The site on this bacterial acylphosphatase poses an awkward chemical problem: much of what it offers is the backbone of a β-strand, from Ile69 to Glu76, whose amide groups can also hydrogen-bond to water. Acidic side chains line it at Asp70, Glu73 and Glu76, and a neighbouring helix adds Glu62. All structures and binding outcomes here are computed predictions, and none comes from an assay.

Target sequence: MKIRRHYYFSGMVQGVGFRWRAEQIAKMLGIAGWVRNMSDGRVEMEAQAEASVLENMVNLLERQSFIQIDGIECAEIPLETQSHYFYVRH

Starting minibinder, 67 residues: RLDPDDPYSGRLVGDFTQADGSILNISVAVPSDEPEVLARARAEASSFARAHGIDPDANGTYRYVPR

Co-folded model of the target and the binder:
């Protein structure tokens, strides 16, 4: 069963390849959604897949050597039935 | 805050029920599970919940998730 989650990531998350890695992981795992940098230094993401797949995505992001996630804010949001790909939003 | 040289880091996780019944999940990196460390992380997560208009005393649960 798919769910959709909204995230804020804080820490060393900008300028370290976070968005590129999120896009690679999403393509590999079949995750729909988007990711963007925020002006306050955080990264914002929406992701839609099975819950275990979303948890795997976050774990893979945390394992990247230049990414340091100090805090995560996460909430479930309504599914998007037309959400089929993962992209960088500006 | 995670120390990149400490292999025992983990997260303090708070679940806070929002007014619409959905859960706000807040995860704060911690260097250990010592009570003082977890108390500071809990206070940090509670502060964010209050910024979202949630009373963390009435609506929050907390757990430590080791790395």

The binder's second strand pairs with the target, with Asn25, Ser27 and Ala29 forming backbone hydrogen bonds to target Cys74, Ile72 and Asp70, respectively. Binder Arg11 forms a salt bridge with target Glu62, and binder Phe48 rests against target Glu73. Each design is made from the best so far, called the reference, and compared with it.

## Design 1: I26L

Swapped into the reference, I26L severely impairs predicted binding. Binder Ile26, in the second strand, only grazes target Ile72 and Glu73, yet with leucine the binder cannot be placed reliably. Isoleucine's β-branching favors strand geometry, so it may help keep the pairing edge in shape.

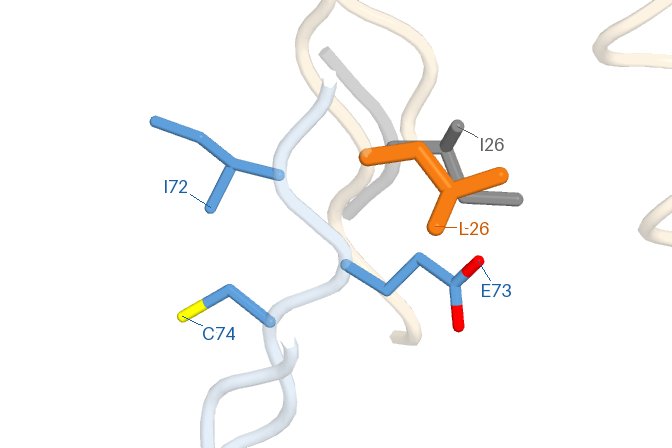
I26L overlaid on the reference pose, with the old side chain gray, the new one orange, and target Ile72, Glu73 and Cys74 blue. Throughout, dashed lines are the polar contacts of just the one model drawn; the discussion ignores those that don't recur across predictions.

## Design 2: S27D+F48L

The S27D+F48L variant shows poorer predicted binding. Binder Ser27 pairs with target Ile72, and Phe48 reaches target Glu73 from the binder's helix; the variant's contacts are uncertain. A new carboxylate may be repelled by this acidic strand, though the two edits cannot be separated.

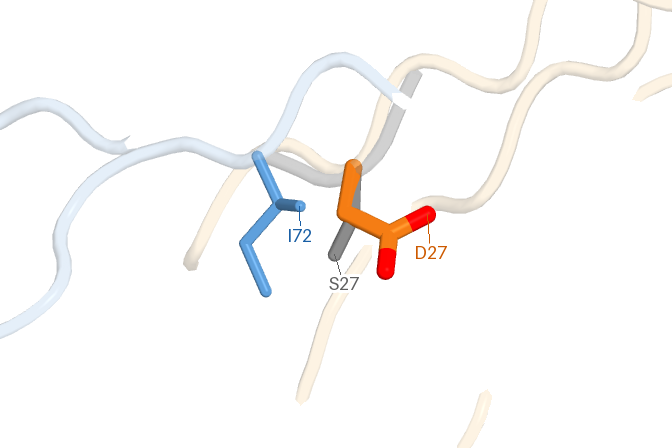
S27D overlaid on the reference pose beside target Ile72.

## Design 3: D5N+V37T

Within the binder, D5N+V37T increases computed affinity. Neither loop position 5 nor helix position 37 holds a lasting target contact, before or after, so contacts do not explain the gain. Shedding a negative charge might suit the acidic site. Both edits enter the reference.

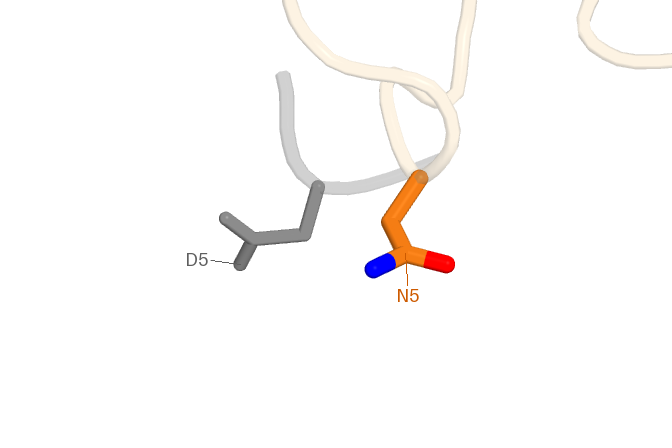
D5N, with the old binder overlaid on the new pose.

## Design 4: I23K

Introducing I23K leaves modelled binding about the same. Both side chains, on the binder's second strand, merely brush target Cys74, Ala75 and Glu76. Lysine gains no salt bridge despite the nearby acid, and the edit is not kept.

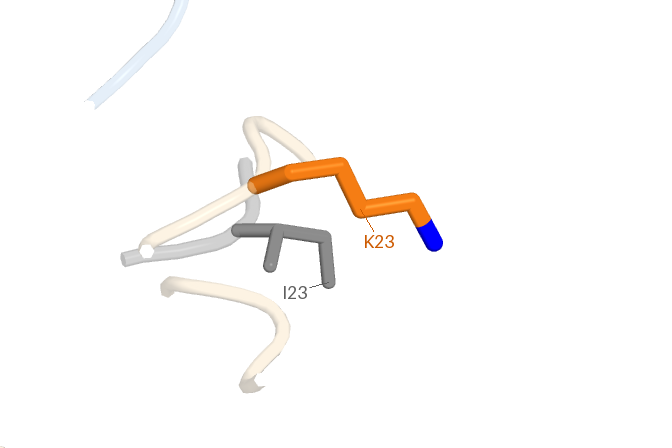
I23K, with no target residue close enough to draw.

## Design 5: L2E+R11Q

The L2E+R11Q variant is predicted to bind far more poorly. In the reference, binder loop residue Leu2 has no steady partner, and first-strand Arg11 only skims target Glu62. The variant has no dependable pose. Both edits make the binder more negative, which plausibly works against it here.

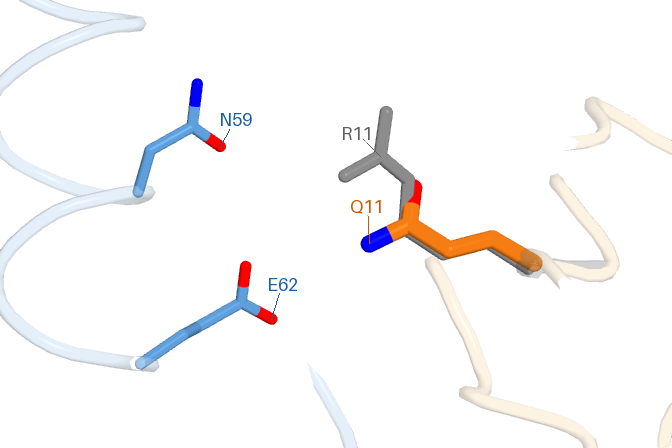
R11Q overlaid on the reference pose near target Asn59 and Glu62.

## Design 6: R1A+N25R

R1A+N25R sharply decreases predicted affinity. Binder Arg1 has no persistent contact, whereas Asn25 pairs with target Cys74, and the edited binder's placement is unclear. Arginine has the same backbone groups as asparagine, but its bulk may disturb the pairing. R1A could also contribute.

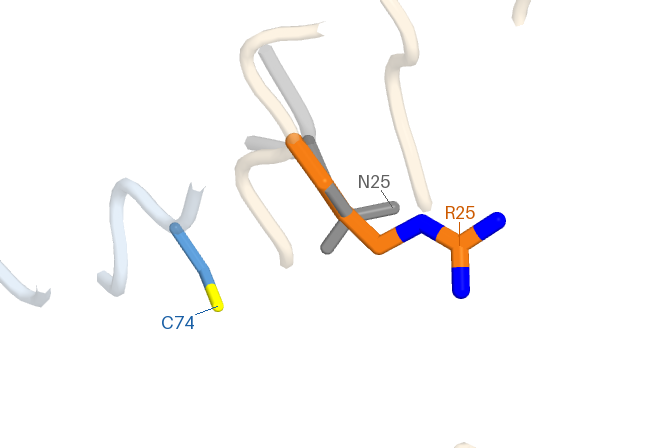
N25R overlaid on the reference pose beside target Cys74.

## Design 7: N25R+E34D

Placed in the reference, N25R+E34D greatly impairs computed binding. Binder Glu34 lies in a loop without steady target contact, and the bond from position 25 to target Cys74 again becomes uncertain. Two large losses sharing N25R cast suspicion on that arginine, although neither isolates it.

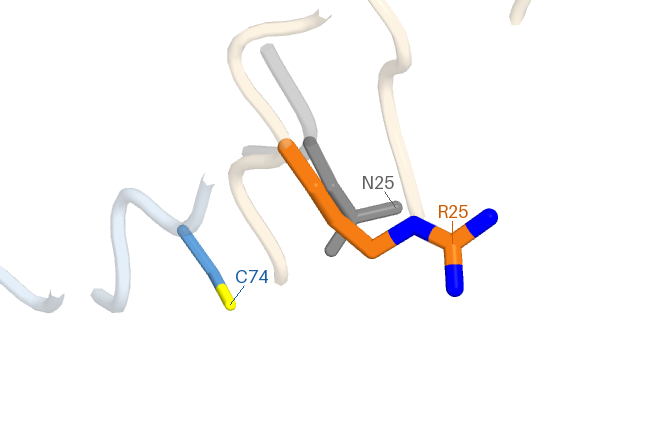
N25R and target Cys74, shown in the reference pose.

## Design 8: R67H

The R67H variant shows weaker modelled binding. Neither side chain at the binder's C-terminus engages the target consistently, so direct contacts offer no explanation. Histidine is mostly neutral and may forfeit arginine's longer-range attraction to the acidic surface.

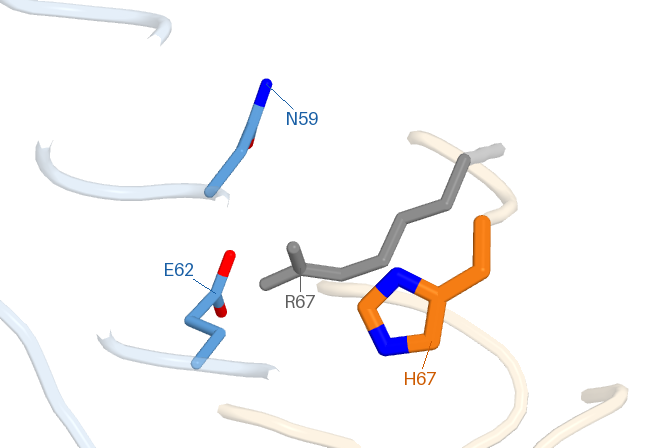
R67H with target Asn59 and Glu62.

## Design 9: V28I

V28I does not appreciably alter predicted affinity. Both residues make only glancing contact with target Asp70 and Gly71. Isoleucine preserves β-branching in the binder's second strand, which may be why it is tolerated. The reference keeps Val28.

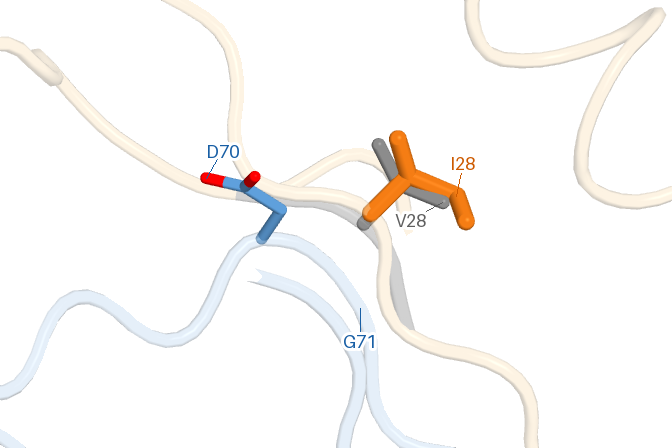
V28I with target Asp70 and Gly71.

## Design 10: R1N+H52Y

Swapping in R1N+H52Y severely weakens predicted binding. Unlike Arg1, binder His52 has clear partners: from the helix it lies against the target's Tyr8 and hydrogen-bonds to target Glu73. The variant has no convincing placement. The longer tyrosine may not fit that geometry, though its effect is mixed with that of R1N.

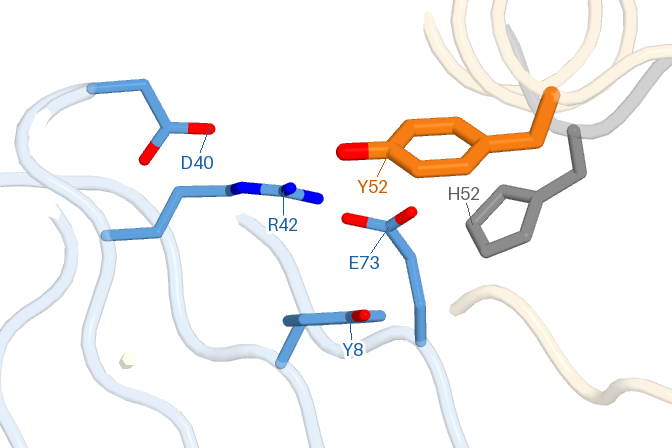
H52Y overlaid on the reference pose among target Tyr8, Asp40, Arg42 and Glu73.

## Design 11: R1K

The R1K variant shows essentially unchanged computed binding. Lysine retains the charge at the binder's N-terminus and settles against target Gln68, where arginine has no stable contact. The added contact brings no evident benefit, and Arg1 stays.

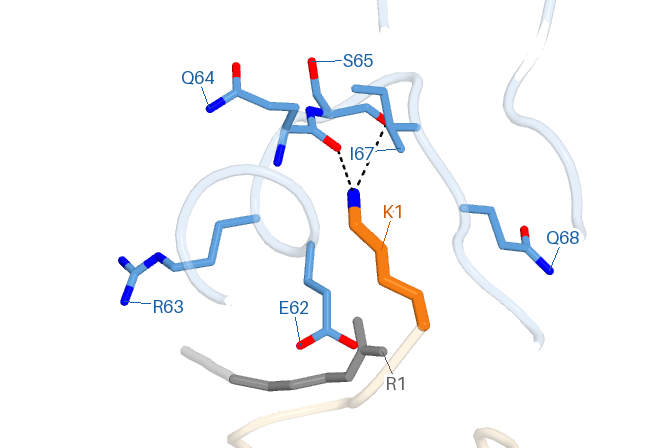
R1K in the new pose, with target residues including Glu62, Arg63 and Gln68.

## Design 12: V28H+A29L

Within the binder, V28H+A29L greatly decreases expected affinity. Binder Val28 grazes target Asp70 and Gly71, while Ala29 both pairs with and nestles against Asp70. No reliable pose emerges afterwards. Leucine may crowd this close approach, histidine may unsettle the strand, or both.

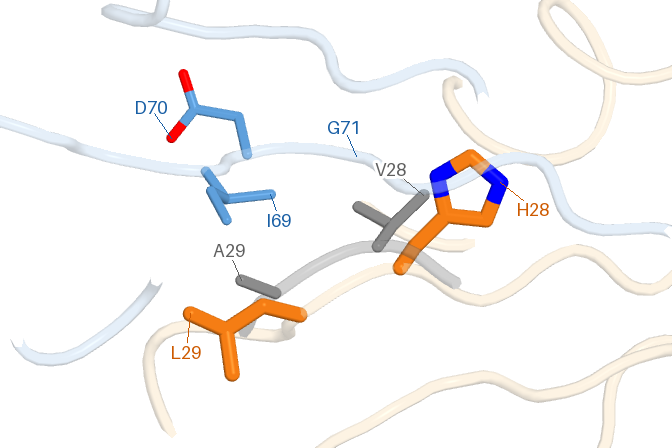
V28H+A29L overlaid on the reference pose beside target Ile69, Asp70 and Gly71.

## Design 13: R1V+Y8E

In the reference, R1V+Y8E drastically impairs modelled binding. Neither binder loop residue contacts the target steadily beforehand, so contacts do not account for the variant's uncertain placement. Removing a positive charge while adding a negative one may increase repulsion.

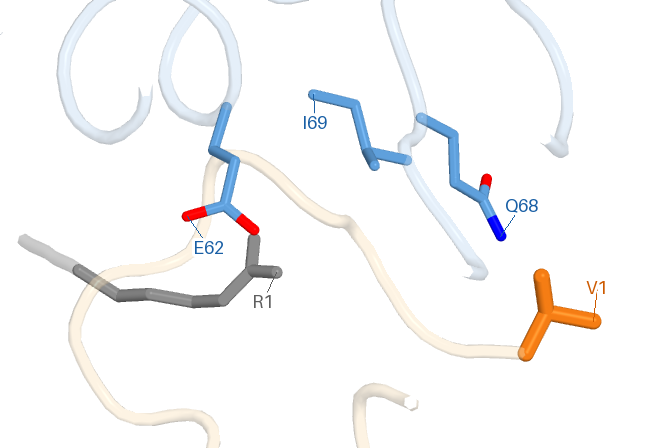
R1V overlaid on the reference pose near target Glu62, Gln68 and Ile69.

## Design 14: R1N+Y8W

The R1N+Y8W variant shows poorer predicted binding. Both binder positions lack lasting target contacts before and after, leaving the cause open. The lost charge or a loop reshaped by the larger ring could be responsible.

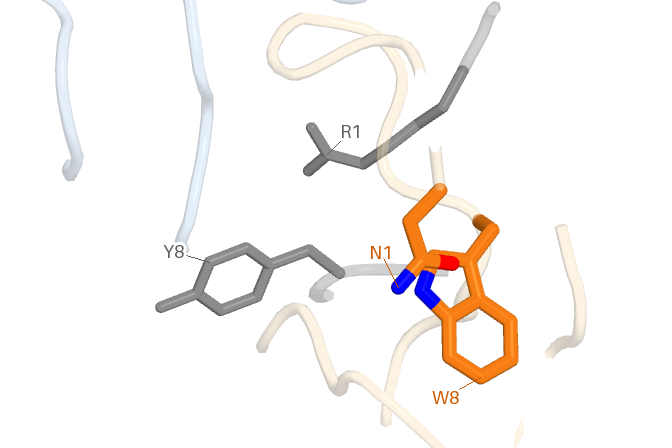
R1N+Y8W, with the old binder overlaid on the new pose.

## Design 15: R67F

R67F decreases the binder's computed affinity. Phenylalanine lightly touches target Glu62, where arginine has no steady contact, and the binder shifts on the target. Together with R67H, this suggests that positive charge serves this terminus better than a ring.

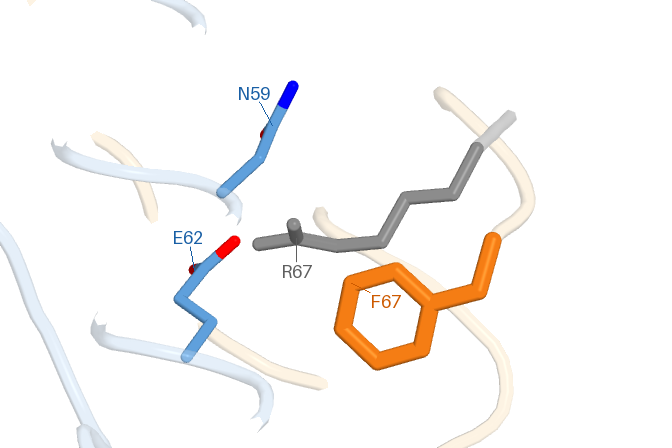
R67F with target Asn59 and Glu62.

## Design 16: N25Q+F48T

Swapped into the reference, N25Q+F48T greatly boosts predicted binding. Binder Gln25 keeps the backbone bond to target Cys74, and Thr48 takes over phenylalanine's contact with target Glu73, so the partners alone do not explain the gain. A small polar residue may suit that carboxylate better than a phenyl ring, but neither edit can be credited separately. Both are carried forward.

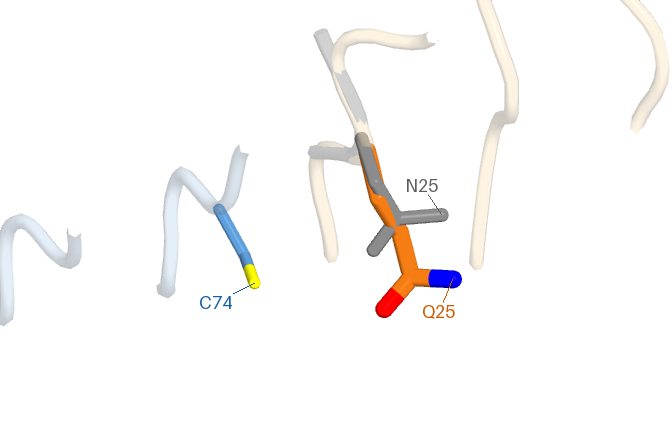
N25Q with target Cys74.

## Design 17: Y8L+V28I

The Y8L+V28I variant shows about the same modelled binding. In the updated reference, binder Tyr8 lies against target Gln68 and Asp70 and hydrogen-bonds to the latter. Leucine loses these contacts, while binder position 28 still skims Asp70. The tyrosine's contacts therefore appear dispensable, at least alongside V28I. Neither edit is kept.

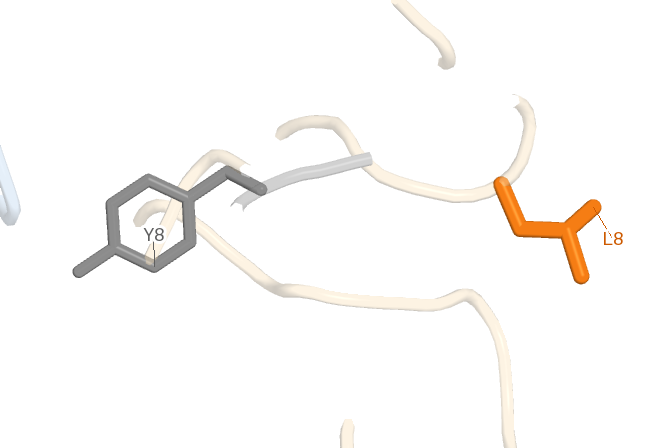
Y8L, with the old binder overlaid on the new pose.

## Design 18: R11P+A29I

R11P+A29I steeply decreases predicted affinity. In the reference, binder Arg11 forms a salt bridge with target Glu62 and binder Ala29 pairs with target Asp70; the variant cannot be positioned with confidence. Proline removes both the charge and a backbone NH from the first strand, and isoleucine may be too bulky at 29. Either could explain the loss.

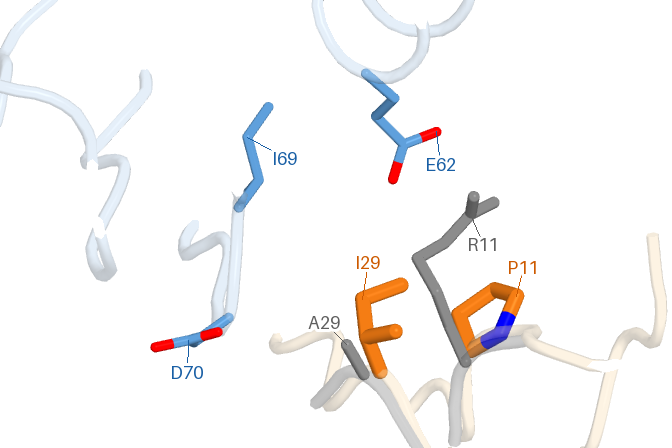
R11P+A29I overlaid on the reference pose near target Glu62, Ile69 and Asp70.

## Design 19: R11K

Introduced into the reference, R11K boosts computed binding. Binder Lys11 preserves the salt bridge with target Glu62. Its compact charged group may fit that spot more easily, though the unchanged partner leaves the reason uncertain. The edit is kept.

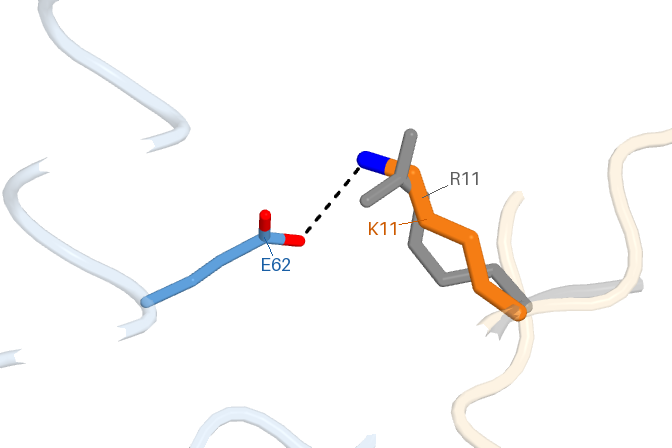
R11K with target Glu62.

## What the predictions favor

The best design overall is design 19, which carries D5N+R11K+N25Q+V37T+F48T. It is predicted to bind far better than the starting binder, with a confidently modelled interface.

Final sequence: RLDPNDPYSGKLVGDFTQADGSILQISVAVPSDEPETLARARAEASSTARAHGIDPDANGTYRYVPR

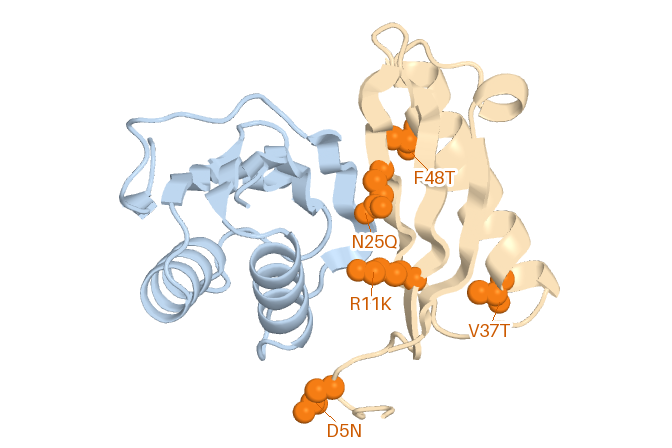
The final complex, with the target pale blue, the binder pale orange and side chains that differ from the start as orange spheres.

The predictions favor a binder strand whose positions 25, 27 and 29 pair with target Cys74, Ile72 and Asp70. These are backbone bonds, but the side chains still seem to matter: a neutral amide at 25, β-branched residues at 26 and 28, and small ones at 27 and 29.

Around that strand, the favored binder offers lysine at 11 to target Glu62, and meets target Glu73 with hydrogen-bonding His52 and small, polar Thr48, the latter tested only alongside Gln25. Binder Pro7 and Tyr8 cover target Gln68, although the tyrosine appears replaceable.

The predictions argue against leucine at 26, replacing Arg67 with a ring, and making the binder more negative, though extra positive charge does not help everywhere. With less certainty, because these edits come in pairs, they also disfavor proline at 11, arginine at 25, bulk at 29 and tyrosine at 52.